Biochemist: A tryptophan on a helix marks this site on the target, an IPExxxVDY family protein from Cytophagia.

The target sequence is: MKKSKLLIDYEFDFELLGLSASAKGYKLAWELNQVLGIQLVKQPDLVVGFKNNEEKSFSYYAYETQLNRLKMFKNRPSEGDPGKYFLIPEFPHYDFIILAAMEEQYAHQHLIQLIKPIASIQLVASIPLEGLKSKSNFIF

The starting design, a 78-residue minibinder, is: SRAEEERERRNVEAFTRLGEVLLADAKTLGELKGVIKDIEEMFRNSHSRASPKFKVAFTQAFKDLMALAEKVAEALSQ

In silico complex, binder last:
């Protein structure tokens, strides 16, 4: 039971944000880097399993230091799909998902306020982890 | 400060590297045009935030990328 309790506490020590945005991932990552003073770097795609033994890959950018971790994922697969598979299927209208485990200066409210003015972003909102079945996709 | 100067230098280098990758990946003149527009917008936003020394560095990086874009456009036209 000790390992399970510690794993649960560690696994979900982050926040999720949903973004509606009209820019490509590389442009949005660049804009976030400028605004937040960070260095998001493109990573190998995240592979997620779905029904019928289908796997879909999702592009993402990541930044990690000793105290701060931020990732930005595209919510739709890298390969063309007529809107059937999502990284967070509960919120199919978000274009991107941000995972943040950051120091107090980038805490939830401050992060949203810092990135909301970015012209490419139409909407930014918190995604509660409670009840989110897809949250296990972010444990990797 | 030295830490701030190093961060700005890395930022100019990152901008240059990103632009080079995007230009190399364009497969059609239409894609190239879109990439060039994105590079220009990223340049304008980054240049406006940069300190005076690094505004010059960003401008030079942008000019180098546009020269590369011209070569890519010629290659795609053949």
């Amino acid at each position: 039971m000790k390992k399970s309790k510690l794993l649960i506490d560690y696994e979900f020590d982050f926040e999720l944000l949903g973004l509606s945005a009209s820019a490509k991932g590389y442009k949005l990552a660049w804009e976030l880097n400028q605004v937040l003073g960070i260095q998001l770097v493109k990573q190998p795609d995240l592979v997620v399993g779905f029904k019928n033994n289908e796997e879909k890959s999702f592009s993402y950018y990541a930044y990690e230091t000793q105290l701060n971790r931020l990732k930005m994922f595209k919510n739709r697969p890298s390969e063309g799909d007529p809107g059937k598979y999502f990284l967070i299927p509960e919120f199919p209208h978000y274009d991107f998902i941000i995972l943040a485990a950051m120091e107090e200066q980038y805490a939830h409210q401050h992060l949203i306020q810092l990135i909301k003015p970015i012209a490419s972003i139409q909407l930014v909102a918190s995604i509660p982890l409670e009840g989110l079945k897809s949250k296990s996709n972010f444990i990797f | 400060s030295r830490a701030e100067e190093e961060r700005e230098r890395r930022n100019v280098e990152a901008f240059t590297r990103l632009g080079e990758v995007l230009l190399a990946d364009a497969k059609t003149l239409g894609e190239l045009k879109g990439v060039i527009k994105d590079i220009e917008e990223m340049f304008r936003n980054s240049h406006s935030r940069a300190s005076p020394k690094f505004k010059v560095a960003f401008t030079q990086a942008f000019k180098d990328l546009m020269a590369l874009a011209e070569k890519v456009a010629e290659a795609l036209s053949q």

How do they meet?

Structural biologist: All the structures and outcomes here are computed predictions, plausible but unverified by measurement. That tryptophan is the target's Trp30. The binder's Asn11, Phe15 and Met42 lie against it, and Ser46 hydrogen-bonds to it. The binder's first two helices also reach the target's Tyr26, Lys27 and Gln34. Each mutant is compared with the reference, meaning the best design so far.

Biochemist: What do R17Q in helix 1 and N45I in helix 2 do together?

Structural biologist: They are expected to help greatly, and both enter the reference. Asn45 only grazes the target's Glu31, whereas Ile45 rests against Glu31 and Gln34, plausibly covering the carbon portions of those side chains. Neither Arg17 nor Gln17 has a steady target contact here. That points toward isoleucine, but this mutant cannot separate the two mutations.

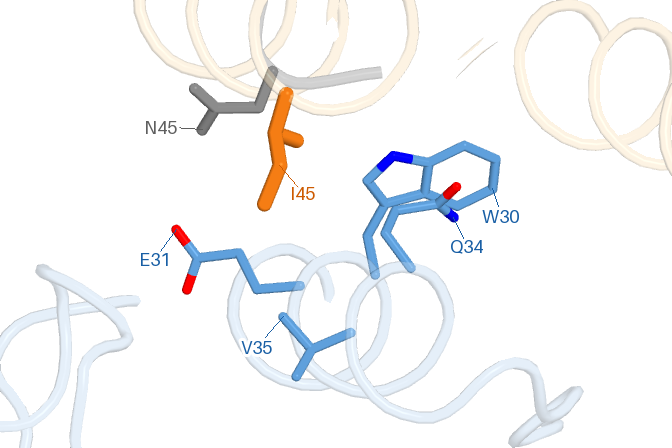
N45I is shown with the old side chain gray, the new one orange, and target Trp30, Glu31, Gln34 and Val35 blue. These views use one predicted model apiece and draw its polar contacts as dashes; only those that persist from model to model count as bonds in the text.

Biochemist: What about S46F, next door in helix 2?

Structural biologist: It is predicted to be very harmful. Ser46 hydrogen-bonds to the target's Trp30, while the mutant has no reliable placement on the target. Phenylalanine lacks the hydroxyl, and its ring probably crowds the tryptophan.

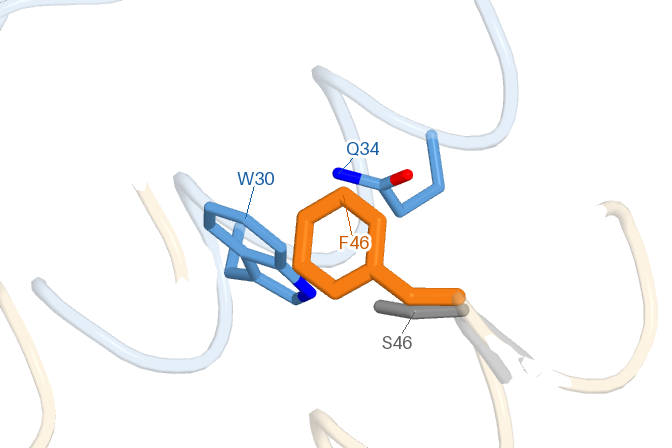
S46F is overlaid on the reference pose beside target Trp30 and Gln34.

Biochemist: And the more flexible S46M?

Structural biologist: This too is expected to hurt badly, and no convincing complex emerges. Methionine can bend, but is a poor substitute for serine's hydrogen bond to target Trp30. Both mutants suggest a need for something small and polar.

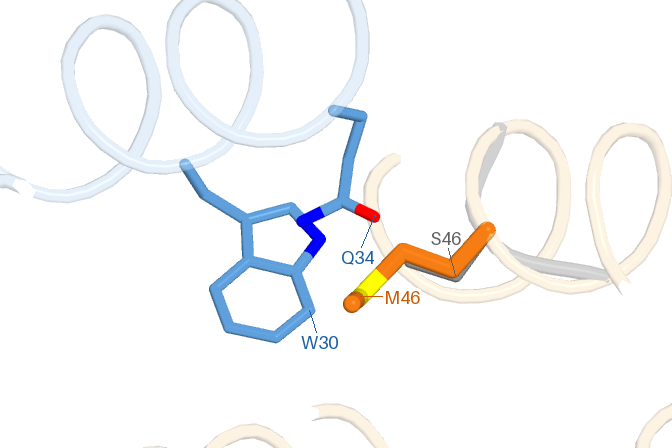
S46M is overlaid on the reference pose near target Trp30 and Gln34.

Biochemist: How does N11P fare in helix 1?

Structural biologist: The prediction is that it is very harmful. Asn11 touches the target's Trp30 and hydrogen-bonds to Gln34; with proline, the binder's position becomes uncertain. Proline removes the side-chain amide and may also distort the helix.

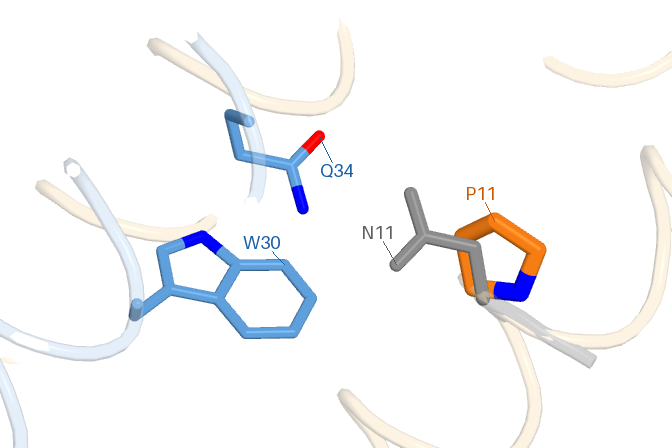
N11P appears with target Trp30 and Gln34.

Biochemist: What happens with N11R?

Structural biologist: Arginine is also expected to hurt severely, leaving no clear binding arrangement. It suits helices, so backbone distortion cannot readily explain both mutants. Asparagine's short, neutral amide may simply fit better beside the target's Trp30 and Gln34.

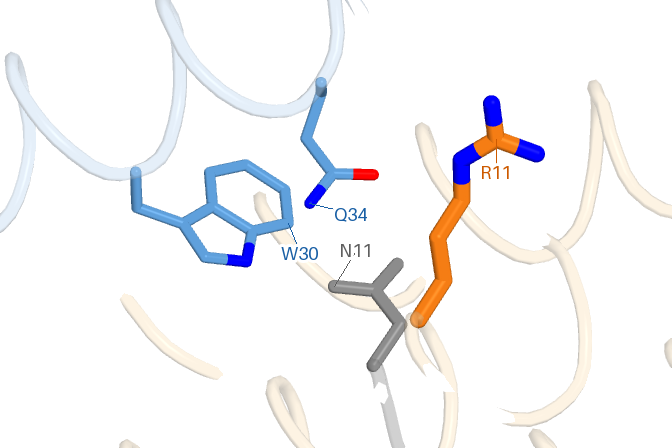
N11R is drawn beside target Trp30 and Gln34.

Biochemist: Back in helix 2, what does I45P do?

Structural biologist: It is predicted to be highly harmful. Ile45 lies against the target's Glu31 and Gln34, but the mutant cannot be placed with confidence. Proline lacks the backbone hydrogen that a helix uses for bonding, so it could unsettle the binder's nearby Met42 and Ser46 as well.

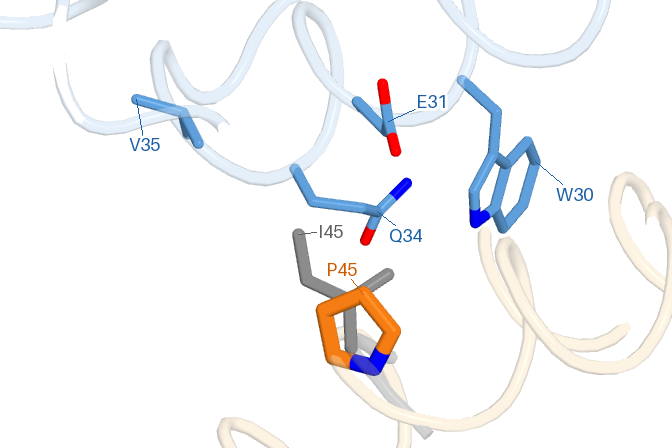
I45P is superimposed on the reference pose with target Trp30, Glu31, Gln34 and Val35.

Biochemist: And I45V, one carbon smaller than the reference?

Structural biologist: Even that is expected to hurt a great deal. Val45 still meets the target's Gln34 but loses Glu31. Elsewhere, binder Asn11 loses its packing against target Trp30, and binder Met42 against target Tyr26. Isoleucine's extra reach seems to help seat the wider interface.

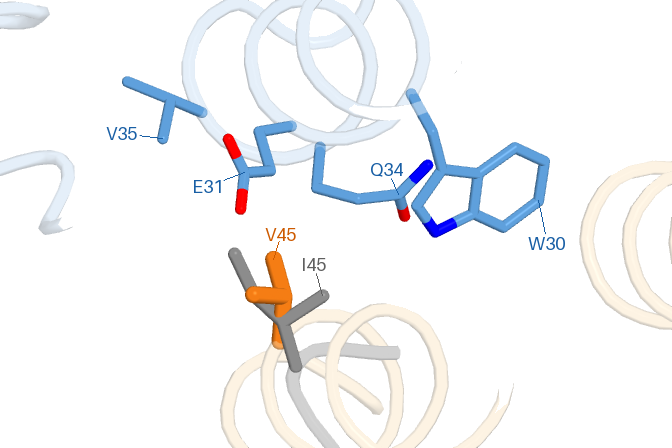
I45V appears among target Trp30, Glu31, Gln34 and Val35.

Biochemist: What is the effect of A14T in helix 1?

Structural biologist: It is predicted to be harmful, though less drastically. Both alanine and threonine touch the target's Trp30, so the contacts alone don't explain it. Threonine's branched, polar side chain may fit less comfortably, and it favors helices less.

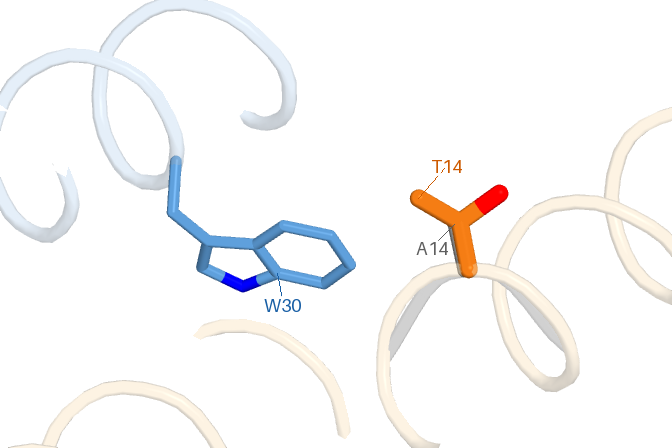
A14T is shown next to target Trp30.

Biochemist: What about reversing a charge in helix 2 with D38R?

Structural biologist: That mutation is expected to hurt greatly. Asp38 hydrogen-bonds to the target's Tyr26 and nestles against both Tyr26 and Lys27. The mutant finds no dependable pose, perhaps because a long, positive side chain replaces a short hydrogen-bond acceptor beside a positive lysine.

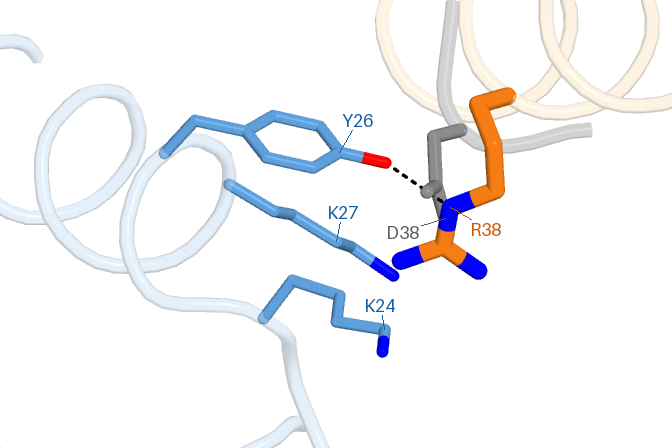
D38R is drawn with target Lys24, Tyr26 and Lys27.

Biochemist: Suppose that binder helix takes two aromatics, V35F and D38W?

Structural biologist: The pair is predicted to be very harmful. In the reference, binder Val35 just brushes target Tyr26 while Asp38 hydrogen-bonds to it; the mutant's contacts are uncertain. Losing the carboxylate would fit the D38R result, though either bulky ring could contribute.

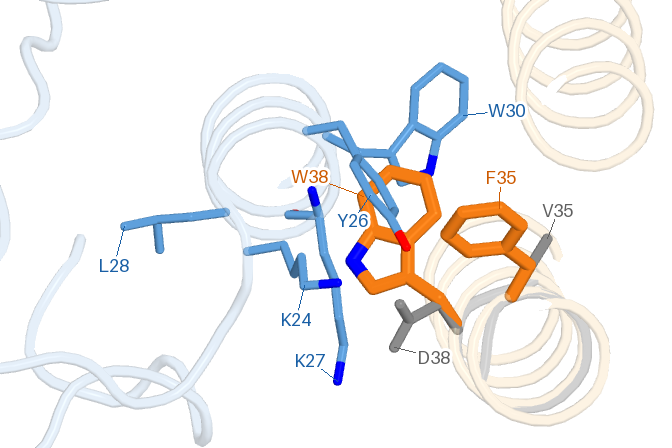
V35F and D38W are overlaid on the reference pose with target Lys24, Tyr26, Lys27, Leu28 and Trp30.

Biochemist: How about R49I, farther along helix 2?

Structural biologist: This one is predicted to be helpful, and it joins Gln17 and Ile45 in the reference. Arg49 leans on the target's Gln34 and Val35, while Ile49 keeps only Gln34. Added contact therefore isn't the explanation; a compact, less flexible side chain may cost less to hold in place.

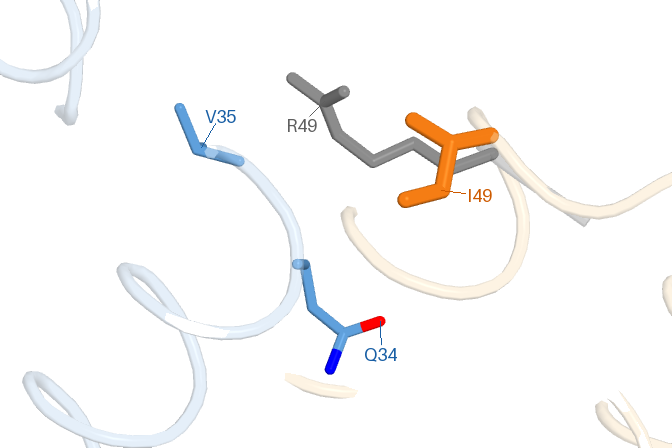
R49I appears beside target Gln34 and Val35.

Biochemist: What does I49Q do from there?

Structural biologist: It is expected to hurt substantially, so Ile49 stays. Glutamine meets the target's Gln34 just as isoleucine does, leaving no obvious cause in the contacts. Since isoleucine outranks both arginine and glutamine, the position may prefer a hydrophobic group to a flexible polar one.

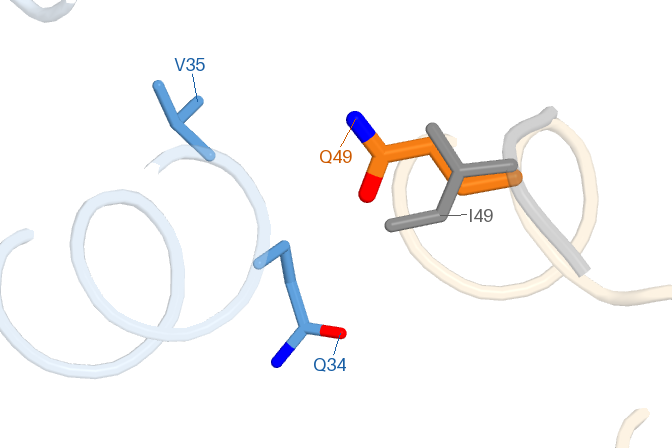
I49Q is shown with target Gln34 and Val35.

Biochemist: And L22F in helix 1 combined with E41F in helix 2?

Structural biologist: Together they are predicted to be strongly harmful. Leu22 normally lies against the target's Tyr26, and Glu41 forms a salt bridge with its Lys27. The mutant has no trustworthy pose. Removing the charge, crowding the tyrosine, or both could be responsible.

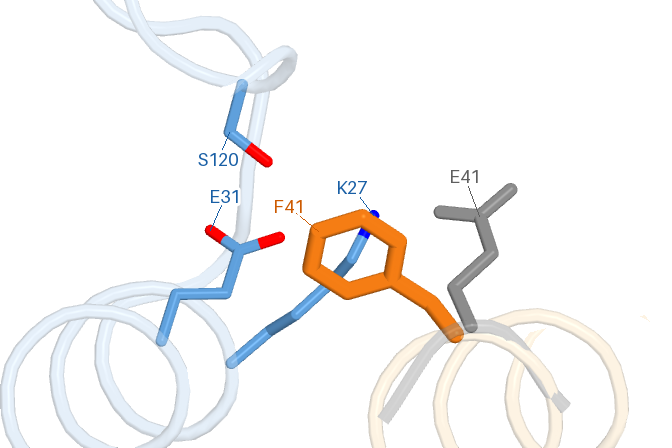
E41F is superimposed on the reference pose near target Lys27, Glu31 and Ser120.

Biochemist: What comes of R10T in helix 1?

Structural biologist: It is predicted to be harmless, with no real gain, so the reference keeps Arg10. Arginine has no consistent target partner in this pose, and threonine only skims the target's Gln39, so little appears to be at stake.

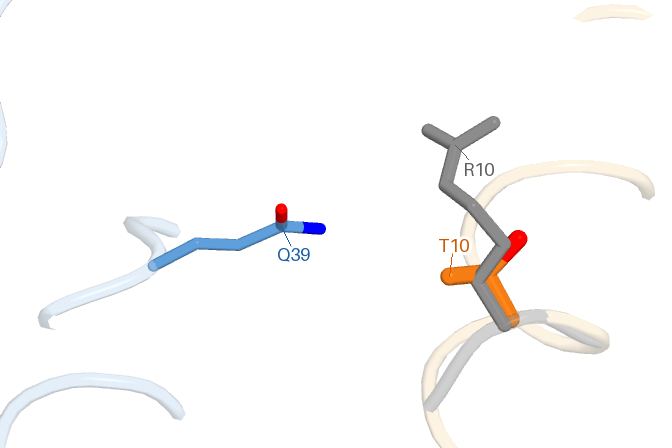
R10T is drawn near target Gln39.

Biochemist: How does M42Q in helix 2 compare?

Structural biologist: Glutamine here is expected to hurt severely. Met42 spans the target's Tyr26, Lys27 and Trp30, and without it the complex is poorly defined. Those rings and the lysine's carbon chain offer a greasy surface that probably suits methionine much better than a similarly sized polar amide.

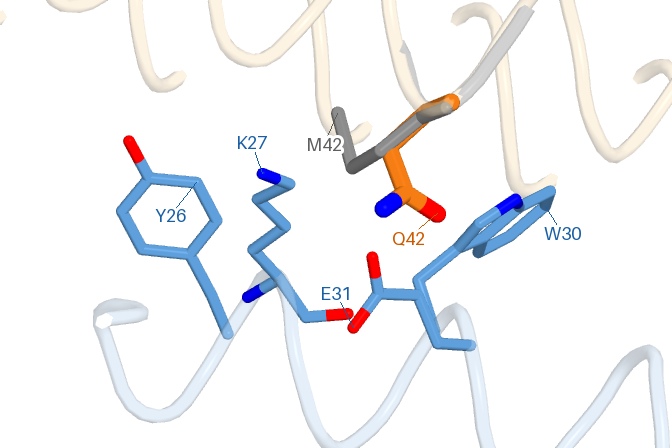
M42Q is overlaid on the reference pose among target Tyr26, Lys27, Trp30 and Glu31.

Biochemist: What about F58M, over in helix 3?

Structural biologist: The mutation is predicted to be harmless but no better, and it isn't carried forward. Phe58's faint contact with target Trp30 disappears, while binder Ser46 gains a hydrogen bond to target Gln34. These changes may be minor, or may cancel.

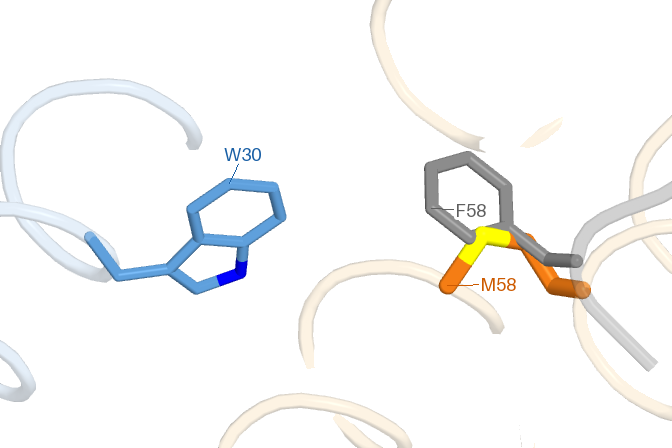
F58M appears with target Trp30.

Biochemist: And L22G in helix 1?

Structural biologist: It is expected to help greatly, and this mutant becomes the reference. Leu22 presses against the target's Tyr26, whereas Gly22 hardly reaches it, and the binder shifts. Its Asn11 and Ala14 leave target Trp30, and Asn11 trades its hydrogen bond with target Gln34 for one with Gln39, in a loop. Binder Arg10 and Ala14 also settle against Gln39. Glycine usually destabilizes helices, so I infer that removing the leucine permits a better overall fit that outweighs this cost.

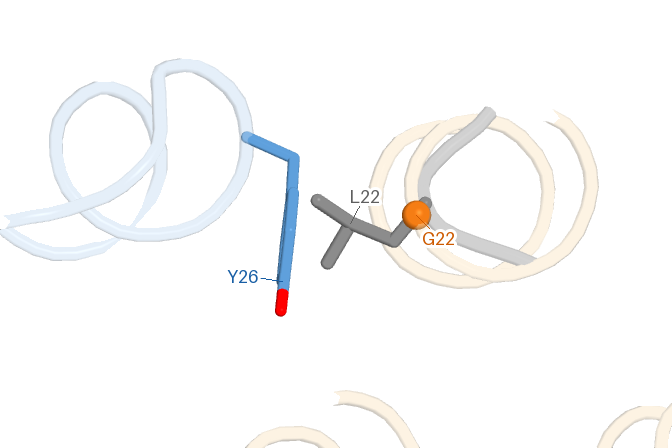
L22G is shown beside target Tyr26, with the old binder laid onto the new pose.

Biochemist: Which design ranks best overall?

Structural biologist: The one carrying R17Q, L22G, N45I and R49I, which ranks far above the start and has a confidently predicted interface.

Its sequence is: SRAEEERERRNVEAFTQLGEVGLADAKTLGELKGVIKDIEEMFRISHSIASPKFKVAFTQAFKDLMALAEKVAEALSQ

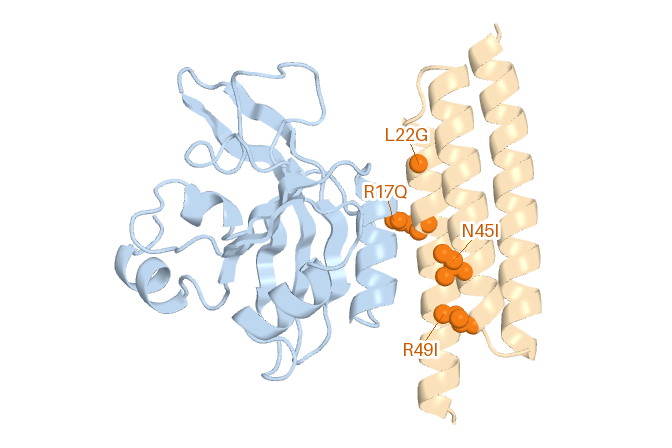
The whole final complex is shown with the target pale blue, the binder pale orange, and side chains that differ from the start as orange spheres.

Biochemist: So what does this target want from a binder?

Structural biologist: The predictions favor hydrophobic cover for the target's Trp30, supplied in the final pose by the binder's Leu18, Met42 and Ile45, with a small Ser46 hydrogen-bonding to the ring. They also favor acidic side chains nearby: binder Asp38 and Glu41 form salt bridges with target Lys27, and Asp38 hydrogen-bonds to target Tyr26, which the binder's Val21 and Val35 also cover. Of the residues compared, isoleucine does best at binder positions 45 and 49.

Along helix 1, the favored pose has glycine at 22 and polar groups facing the target's loop. Binder Arg10 and Asn11 hydrogen-bond to target Gln39, and binder Gln17 to the backbone of target Lys42, though no mutant probes these contacts in the shifted pose. The predictions argue against proline at 11 or 45, arginine at 11 or 38, threonine at 14, bulk at 46, a shorter side chain at 45, glutamine at 42 or 49, and aromatic pairs that remove either acidic partner of the target's Lys27.